# Fitting a nanobody to 2-phospho-L-lactate guanylyltransferase

A protein surface that mixes oily and charged groups poses an awkward problem: a binder has to cover the former without burying the latter unpaired. This site on bacterial 2-phospho-L-lactate guanylyltransferase is such a surface, a stretch of strands and loops where aromatic rings, leucines and prolines lie beside aspartates and an arginine.

The target sequence: MQATSFTYDPGTRSGSVLLDDGTPVDFDAPAFDAGGLRLLRPGQRVRIETEGEGASLRITLVTLQTL

The starting nanobody: QVQLVESGGGLVQAGGSLRLSCAASGNSFSIIYGGWYRQTPGSQRELVATIWLGGLPYAGNTNYVDSVKGRFTISGDNAKNTVYLQMSSLKPEDTAVYYCNLYLQDYSTGYVYKYWGQGTQVTVSS

A model of the two together, with the target as the first chain:
Amino acid sequence: MQATSFTYDPGTRSGSVLLDDGTPVDFDAPAFDAGGLRLLRPGQRVRIETEGEGASLRITLVTLQTL
Amino acid sequence: QVQLVESGGGLVQAGGSLRLSCAASGNSFSIIYGGWYRQTPGSQRELVATIWLGGLPYAGNTNYVDSVKGRFTISGDNAKNTVYLQMSSLKPEDTAVYYCNLYLQDYSTGYVYKYWGQGTQVTVSS
């Protein structure tokens, strides 16, 4: 699914993205590292992979949106 | 360094009202997104309400958990660096520790940082 980069801490390699409804969802270092990015800047369009739903929604991968 | 100061909690009778405030100290940022969460002992922290204060296209959007719709109102005032939760028609099941969560955009860098408050107790007696 698609989202927008919101926060990113390079010290922890973790942050959050905005879903298209404006909901922020956290990602951890394993999810960031799985996407192969060196850093993430605010406002970048990203592709995320997720598990679970609702309150249990968890991001497993964050990478740049590419065609 | 940013600190969040929560206030407005306390003991209130069922049917009563409280207004929670969450003020961010400092002067080099704006609040772009904020929220209130609540937690009872032994449970996970539950989202209560969120508000988008800055950044098109989201500005002005609010969201509420179903159990508080029509009773609680979230608002914000960037001139005071504060987000509010107006709670009305309070029920005993609203008893919890309420935490604010603010996303602040630093003016100088443009980066966004997330902060949590330390919590304020709300107790609703029957």
């Amino acid at each position: 699914m698609q989202a927008t980069s919101f926060t990113y801490d390079p010290g922890t390699r973790s942050g959050s993205v905005l879903l298209d409804d404006g909901t922020p969802v956290d990602f951890d270092a394993p999810a960031f590292d799985a996407g192969g990015l060196r850093l993430l800047r605010p406002g970048q369009r990203v592709r995320i992979e997720t598990e679970g739903e609702g309150a249990s929604l968890r991001i497993t991968l964050v990478t740049l949106q590419t065609l | 360094q940013v600190q969040l100061v929560e206030s407005g909690g306390g003991l209130v009778q069922a049917g009563g009202s409280l207004r929670l405030s969450c003020a961010a100290s400092g002067n080099s940022f704006s609040i772009i997104y904020g929220g209130w969460y609540r937690q009872t002992p032994g449970s996970q922290r539950e989202l209560v309400a969120t508000i988008w204060l800055g950044g098109l296209p989201y500005a002005g959007n609010t969201n509420y958990v179903d159990s508080v719709k029509g009773r609680f109102t979230i608002s914000g005032d960037n001139a005071k660096n504060t987000v509010y939760l107006q709670m009305s028609s309070l029920k005993p099941e609203d008893t919890a520790v309420y935490y604010c969560n603010l996303y602040l955009q630093d003016y100088s860098t443009g980066y966004v940082y997330k902060y949590w408050g330390q919590g304020t107790q709300v107790t609703v007696s029957s």

All structures and outcomes here were computed, and none was confirmed by experiment. Residues are numbered sequentially along each chain, with no antibody numbering scheme. Each variant was built on the baseline, the best design up to that point, and mutations always refer to the nanobody. The starting design had no reliable predicted position on the target.

## 1. Tyr111Phe/Val112Asn

Given Tyr111Phe/Val112Asn in CDR3, the nanobody was predicted to bind better. A defined complex emerged, with Phe111 resting against the target's Tyr8, Pro10 and Arg41. Asn112 hydrogen-bonded to the backbone of target Phe6, packed against Thr7 and Pro42, and paired its own backbone with that of Tyr8.

An amide can satisfy a strand's exposed backbone as valine's side chain cannot, though this variant could not separate the two mutations. Both entered the baseline.

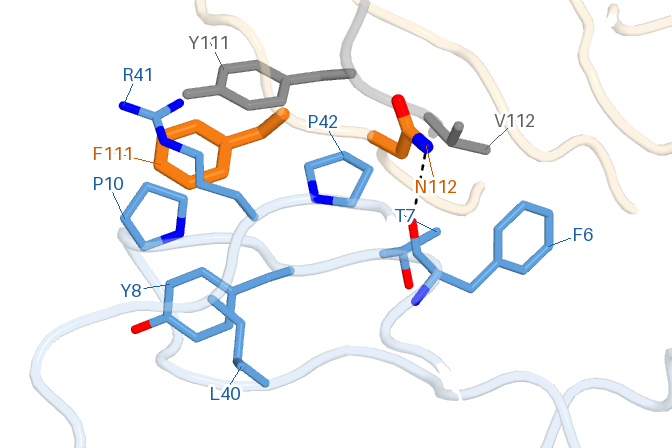
Tyr111Phe/Val112Asn, with old side chains in gray, new ones in orange and target residues, including Phe6, Tyr8, Pro10 and Arg41, in blue. Throughout, dashed lines are the polar contacts of just the one model drawn; the text follows the consensus of the predictions, so the two can differ.

## 2. Ile32Tyr

For Ile32Tyr, the computed verdict was a severely impaired binder. Ile32, in CDR1, had leaned on the target's Phe6, and with tyrosine there the complex was no longer well defined. The longer, rigid ring may not have fitted the available space.

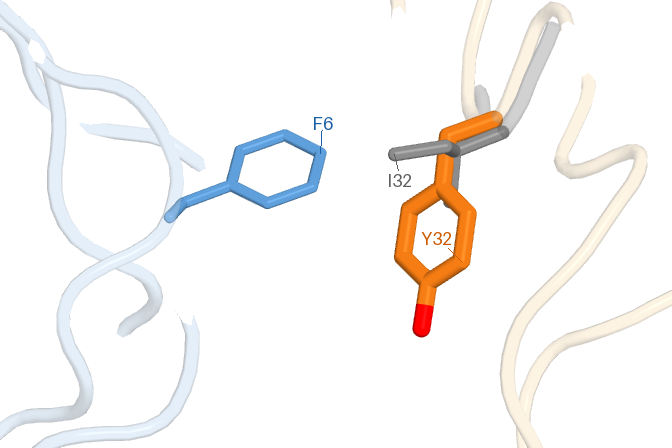
Ile32Tyr beside target Phe6.

## 3. Tyr103Ile/Asn112Val

Against the baseline, Tyr103Ile/Asn112Val likely lost heavily on binding. Tyr103, in CDR3, had covered the target's Phe6, Thr7 and Pro24, while Asn112 bonded to the neighboring backbone. With ring and amide both removed, no dependable binding position remained, and either loss could have been responsible.

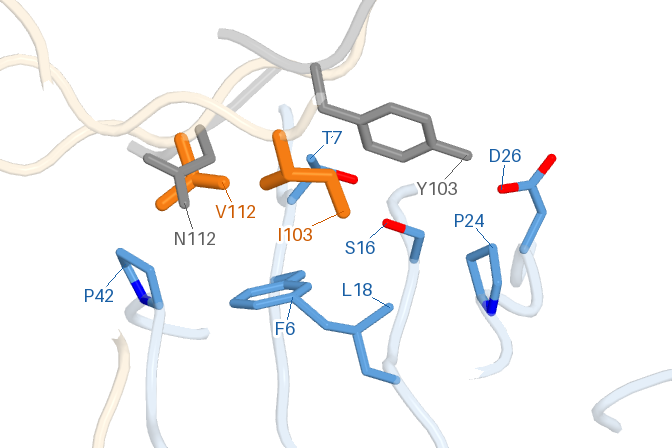
Tyr103Ile/Asn112Val near target Phe6, Thr7, Pro24 and Pro42.

## 4. Thr109Val

Thr109Val bound worse than the baseline in the prediction. The backbone of Thr109, in CDR3, had hydrogen-bonded to the target's Arg41, whereas Val109 made no consistent contact. Valine has the same backbone and nearly the same shape, so the missing hydroxyl may have helped hold the loop in position.

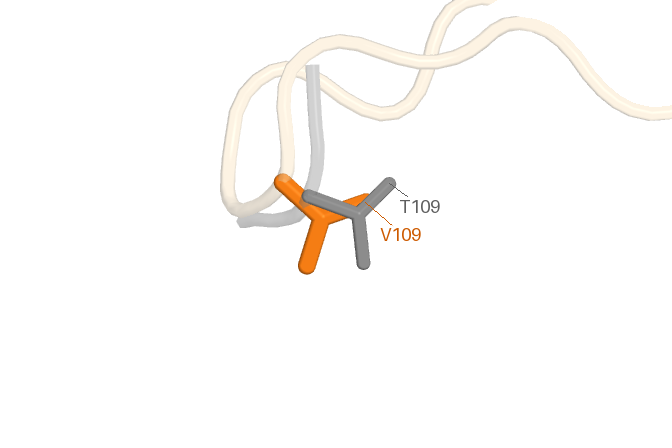
Thr109Val, with no target residue near enough to be drawn.

## 5. Asn112Leu

With Asn112Leu, the nanobody was expected to bind much less tightly. Its placement became uncertain, leaving no sign of the bonds to the target's Phe6 and Tyr8. Leucine is close to asparagine in size but has no polar side-chain atoms, which suggested that this position needed the amide's hydrogen bonding as well as its bulk.

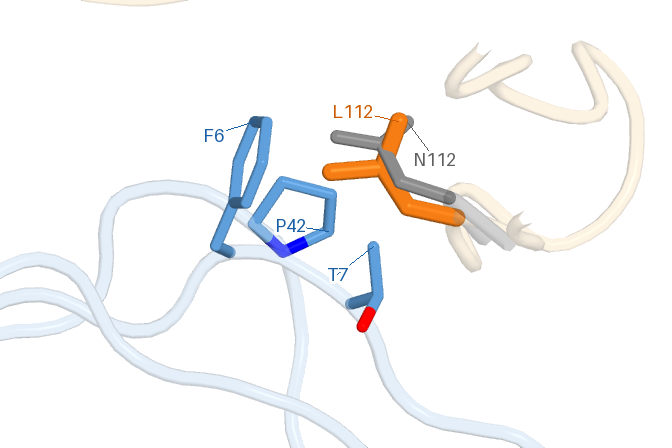
Asn112Leu near target Phe6, Thr7 and Pro42.

## 6. Tyr103Ala/Tyr113Gly

With Tyr103Ala/Tyr113Gly in place, the modelled nanobody underperformed the baseline. These mutations stripped two rings from CDR3, one lying over the target's Phe6, Thr7 and Pro24 and the other against Asp9. The complex could no longer be placed reliably. Lost packing and a more flexible loop were both plausible causes.

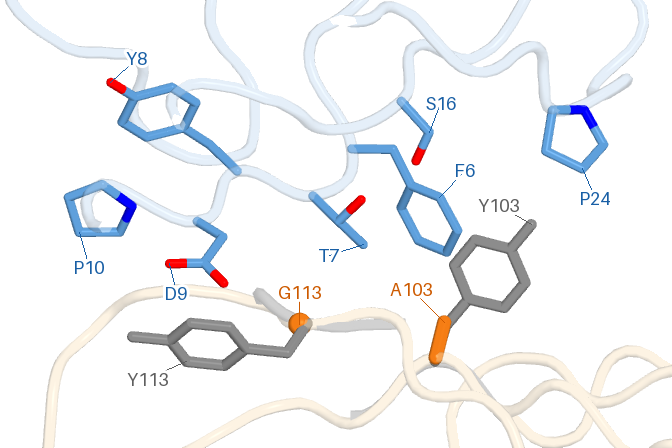
Tyr103Ala/Tyr113Gly near target Phe6, Thr7, Asp9 and Pro24.

## 7. Tyr33Leu/Phe111Tyr

Given Tyr33Leu/Phe111Tyr, the nanobody was predicted to bind about as well as before. In CDR1, Leu33 kept the tyrosine's contact with target Phe6 but lost Pro24. Tyr111 still lay against the target's Tyr8 and Pro10, though no longer Arg41.

Unless the effects cancelled, both positions had some latitude, hinting that Asn112 had mattered more than Phe111 in the first variant. The baseline was kept.

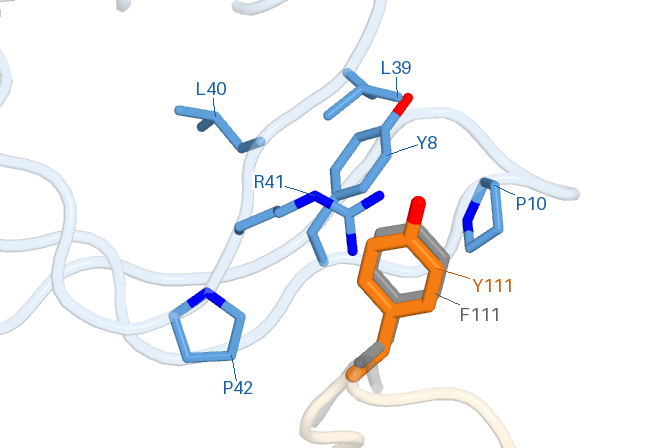
Phe111Tyr near target Tyr8, Pro10 and Arg41.

## 8. Tyr58Phe/Tyr113Phe

The computed verdict on Tyr58Phe/Tyr113Phe was an improved binder. In CDR2, Tyr58 had hydrogen-bonded to the backbone of target Asp20 and touched Gly22. Phe58 gave up that bond and settled against Asp21 and Gly22. Phe113 packed on the target's Asp9 just as tyrosine had.

Removing a hydroxyl can lower the cost of taking a ring out of water, but it was unclear which position benefited. Both mutations were carried forward.

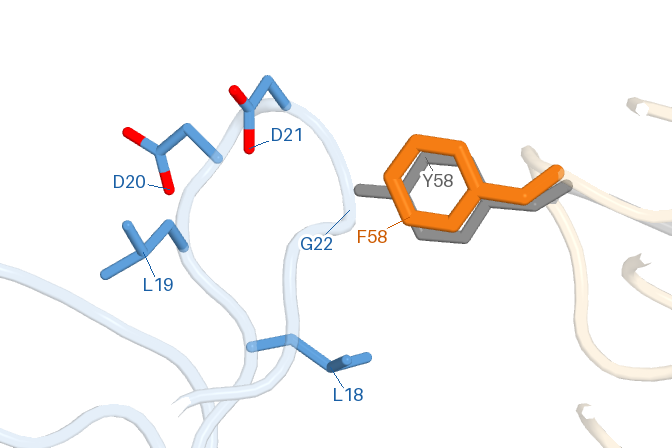
Tyr58Phe beside target Asp20, Asp21 and Gly22.

## 9. Gly55Leu

Against the baseline, Gly55Leu likely tied on binding. This CDR2 glycine had made no lasting contact, and leucine only grazed the target's Leu18, probably burying too little surface to matter. Glycine stayed.

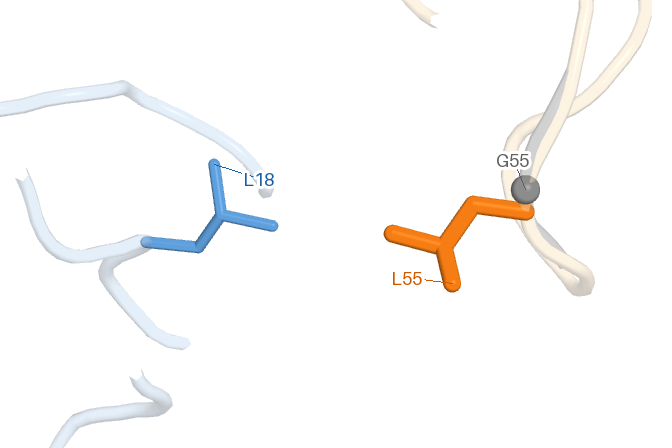
Gly55Leu near target Leu18.

## 10. Tyr103Leu

Tyr103Leu was predicted to bind far worse than the baseline. This time position 103 changed alone, and that was enough to leave the complex unresolved. Leucine is hydrophobic but shorter, and apparently could not replace tyrosine across the target's Phe6, Thr7 and Pro24.

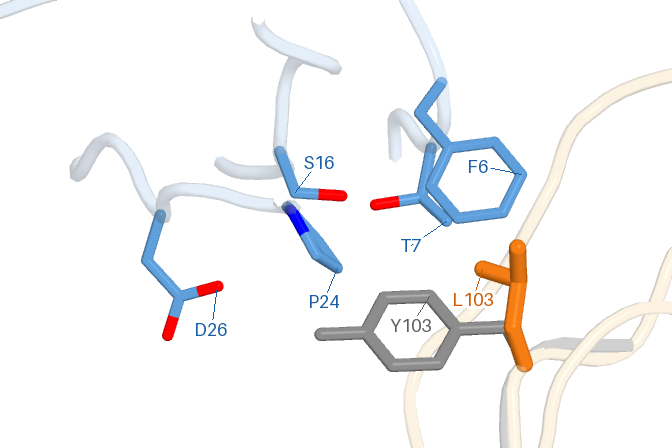
Tyr103Leu, laid onto the earlier design's pose, near target Phe6, Thr7 and Pro24.

## 11. Leu104Ile

With Leu104Ile, the nanobody was expected to bind more tightly. Neither side chain touched the target consistently, so the contacts did not explain the gain. Isoleucine favors extended backbone and may have steadied CDR3 next to Tyr103. It joined the baseline.

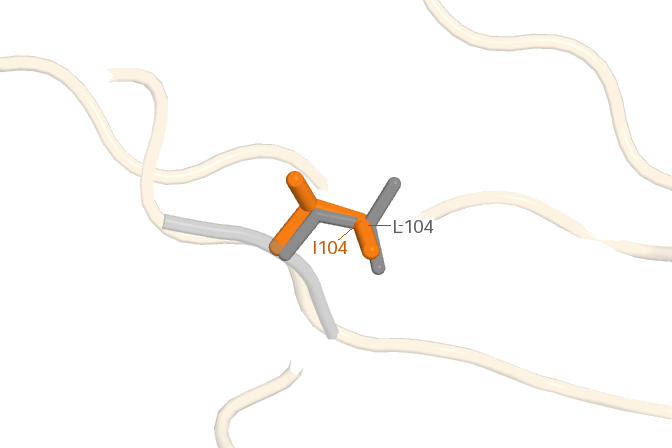
Leu104Ile, with no target residue within drawing distance.

## 12. Tyr33Arg

With Tyr33Arg in place, the modelled nanobody outbound the baseline. Tyrosine had touched the target's Phe6 and Pro24, while arginine kept only Pro24. A positive charge might suit this aspartate-rich site, but Arg33 formed no salt bridge, so the reason remained uncertain. The mutation was retained.

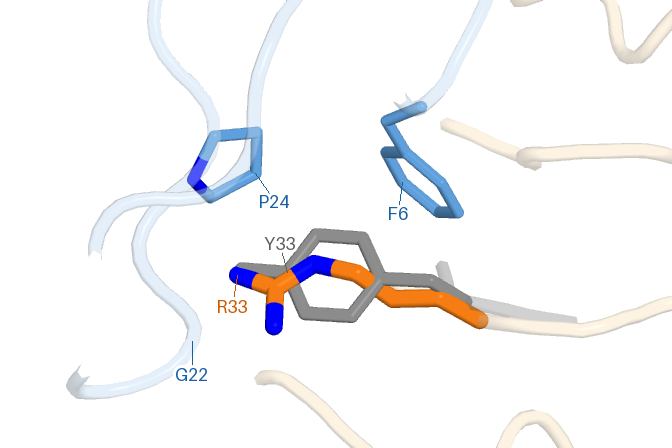
Tyr33Arg near target Phe6, Gly22 and Pro24.

## 13. Phe58Tyr

Given the reversion Phe58Tyr, the nanobody was predicted to bind essentially no differently. The ring traded target Asp21 for Leu18 and kept Gly22, without recovering the bond to Asp20. The nanobody's Trp52 also lost its contact with Gly22.

Either ring seemed to serve here. That pointed toward Tyr113Phe as the source of the gain in variant 8, although the baseline had changed since. Phe58 stayed.

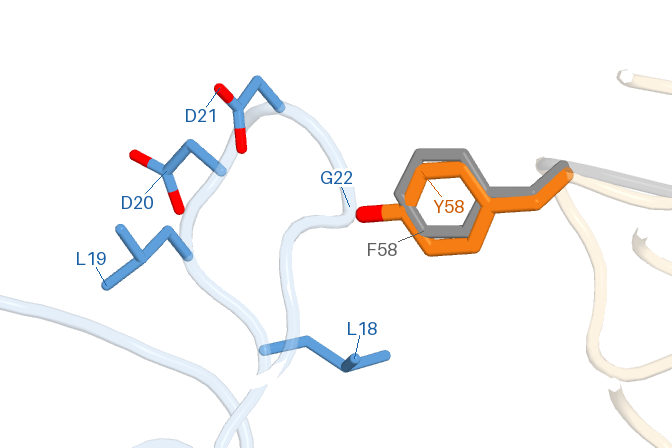
Phe58Tyr near target Leu18, Asp21 and Gly22.

## 14. Tyr103Phe/Asn112Asp

For Tyr103Phe/Asn112Asp, the computed verdict was a greatly weakened binder. Both mutations nearly preserved shape, yet no credible complex formed around the target's Phe6 and Thr7. Aspartate cannot donate a side-chain hydrogen bond as asparagine can, and its charge is costly to bury. Phenylalanine lacks tyrosine's hydroxyl. Either difference could have mattered.

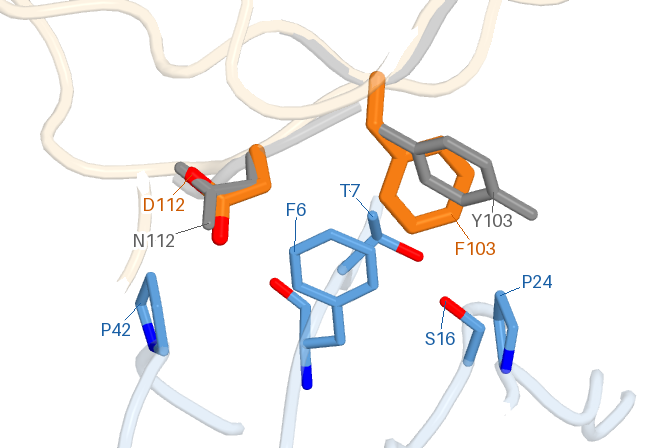
Tyr103Phe/Asn112Asp, laid onto the earlier design's pose, near target Phe6, Thr7, Pro24 and Pro42.

## 15. Arg33Phe/Gly110Tyr

Against the baseline, Arg33Phe/Gly110Tyr likely lost by a wide margin on binding. Phe33 held on to target Pro24 and regained Phe6, while Tyr110 in CDR3 merely brushed Arg41 and Pro42, as glycine had. These contacts did not account for the drop. Giving up arginine may have contributed, as may replacing a glycine that let the loop bend.

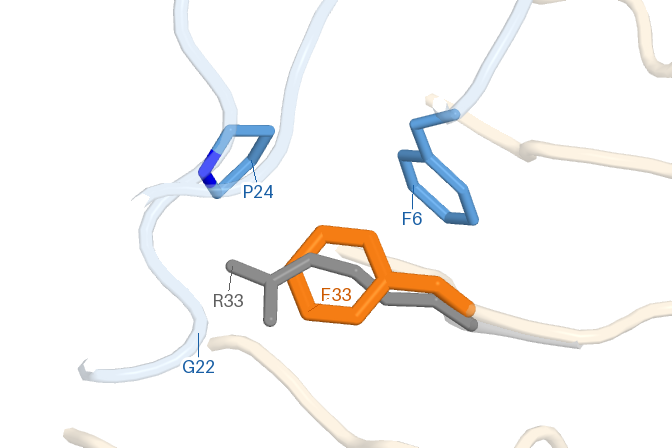
Arg33Phe near target Phe6, Gly22 and Pro24.

## 16. Tyr103Leu/Gly110Tyr

Tyr103Leu/Gly110Tyr bound far worse than the baseline in the prediction. With no reliable placement, neither the packing over target Phe6, Thr7 and Pro24 nor the light touch on Arg41 and Pro42 could be traced. Tyr103Leu had already done this alone, so the result showed only that Tyr110 offered no rescue.

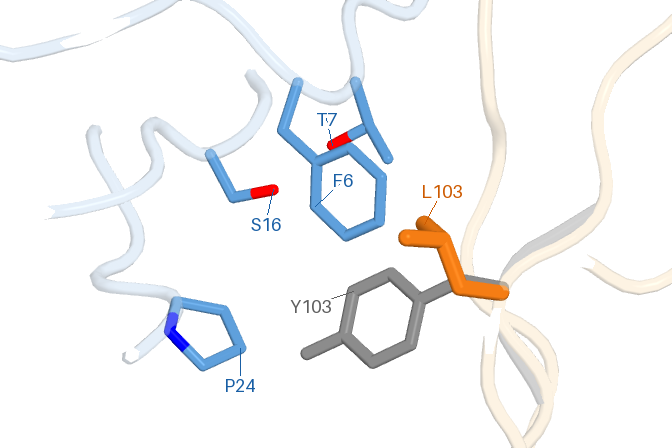
Tyr103Leu, laid onto the earlier design's pose, near target Phe6, Thr7 and Pro24.

## 17. Gly110Tyr/Phe111Ser

With Gly110Tyr/Phe111Ser, the nanobody was expected to bind much less tightly. Serine gave up the ring's packing against target Tyr8, Pro10 and Arg41, and both new residues only skimmed Pro42. A ring at 110 evidently did not replace the one at 111. Every variant containing Gly110Tyr fared much worse, though it was never tested alone.

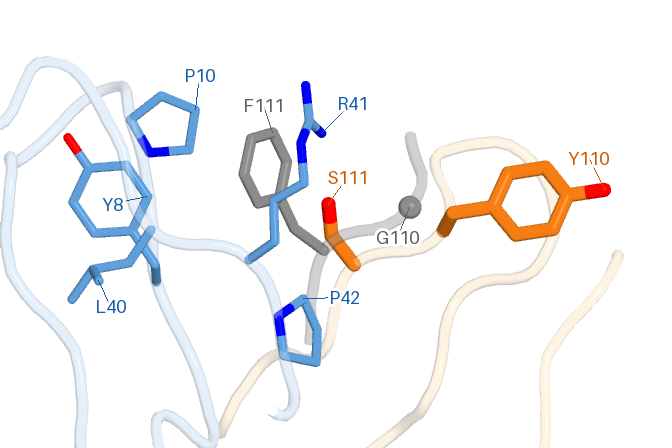
Gly110Tyr/Phe111Ser near target Tyr8, Pro10, Arg41 and Pro42.

## What this target wants from a binder

The best design was variant 12, carrying Tyr33Arg/Tyr58Phe/Leu104Ile/Tyr111Phe/Val112Asn/Tyr113Phe. It had a confidently modelled interface and was predicted to bind far better than the starting nanobody.

Its sequence: QVQLVESGGGLVQAGGSLRLSCAASGNSFSIIRGGWYRQTPGSQRELVATIWLGGLPFAGNTNYVDSVKGRFTISGDNAKNTVYLQMSSLKPEDTAVYYCNLYIQDYSTGFNFKYWGQGTQVTVSS

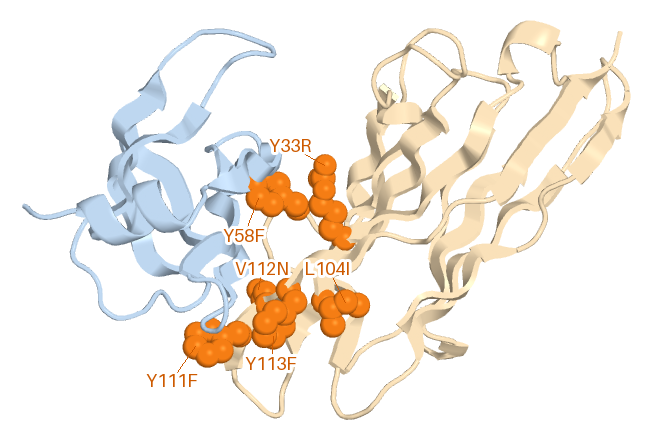
The final complex, with the target in pale blue, the nanobody in pale orange and side chains that differ from the start as orange spheres.

The predictions favored an interface built around the target's Phe6, Thr7 and Tyr8, carried mainly by CDR3. Position 112 needed a small, neutral amide to bond with that strand's backbone, and position 103 needed tyrosine's broad coverage of Phe6, Thr7 and Pro24. Alongside them, the models favored an aromatic ring at 111 against Tyr8 and Pro10, threonine at 109 near Arg41, and probably phenylalanine at 113 against Asp9.

Outside CDR3, they preferred a compact isoleucine at 32 against target Phe6 and arginine at 33, and accepted either phenylalanine or tyrosine at 58. Isoleucine at 104 helped without steady target contact. The nanobody's Trp52 packed against target Phe6, Leu18 and Gly22, and its Lys114 formed a salt bridge with Asp26, but neither was varied.

The predictions argued against aliphatic replacements at 103, 109 or 112 and against tyrosine at 32. With less certainty, since these changes only came in pairs, they also discouraged a negative charge at 112, a bulky residue at 110 and the loss of the ring at 111.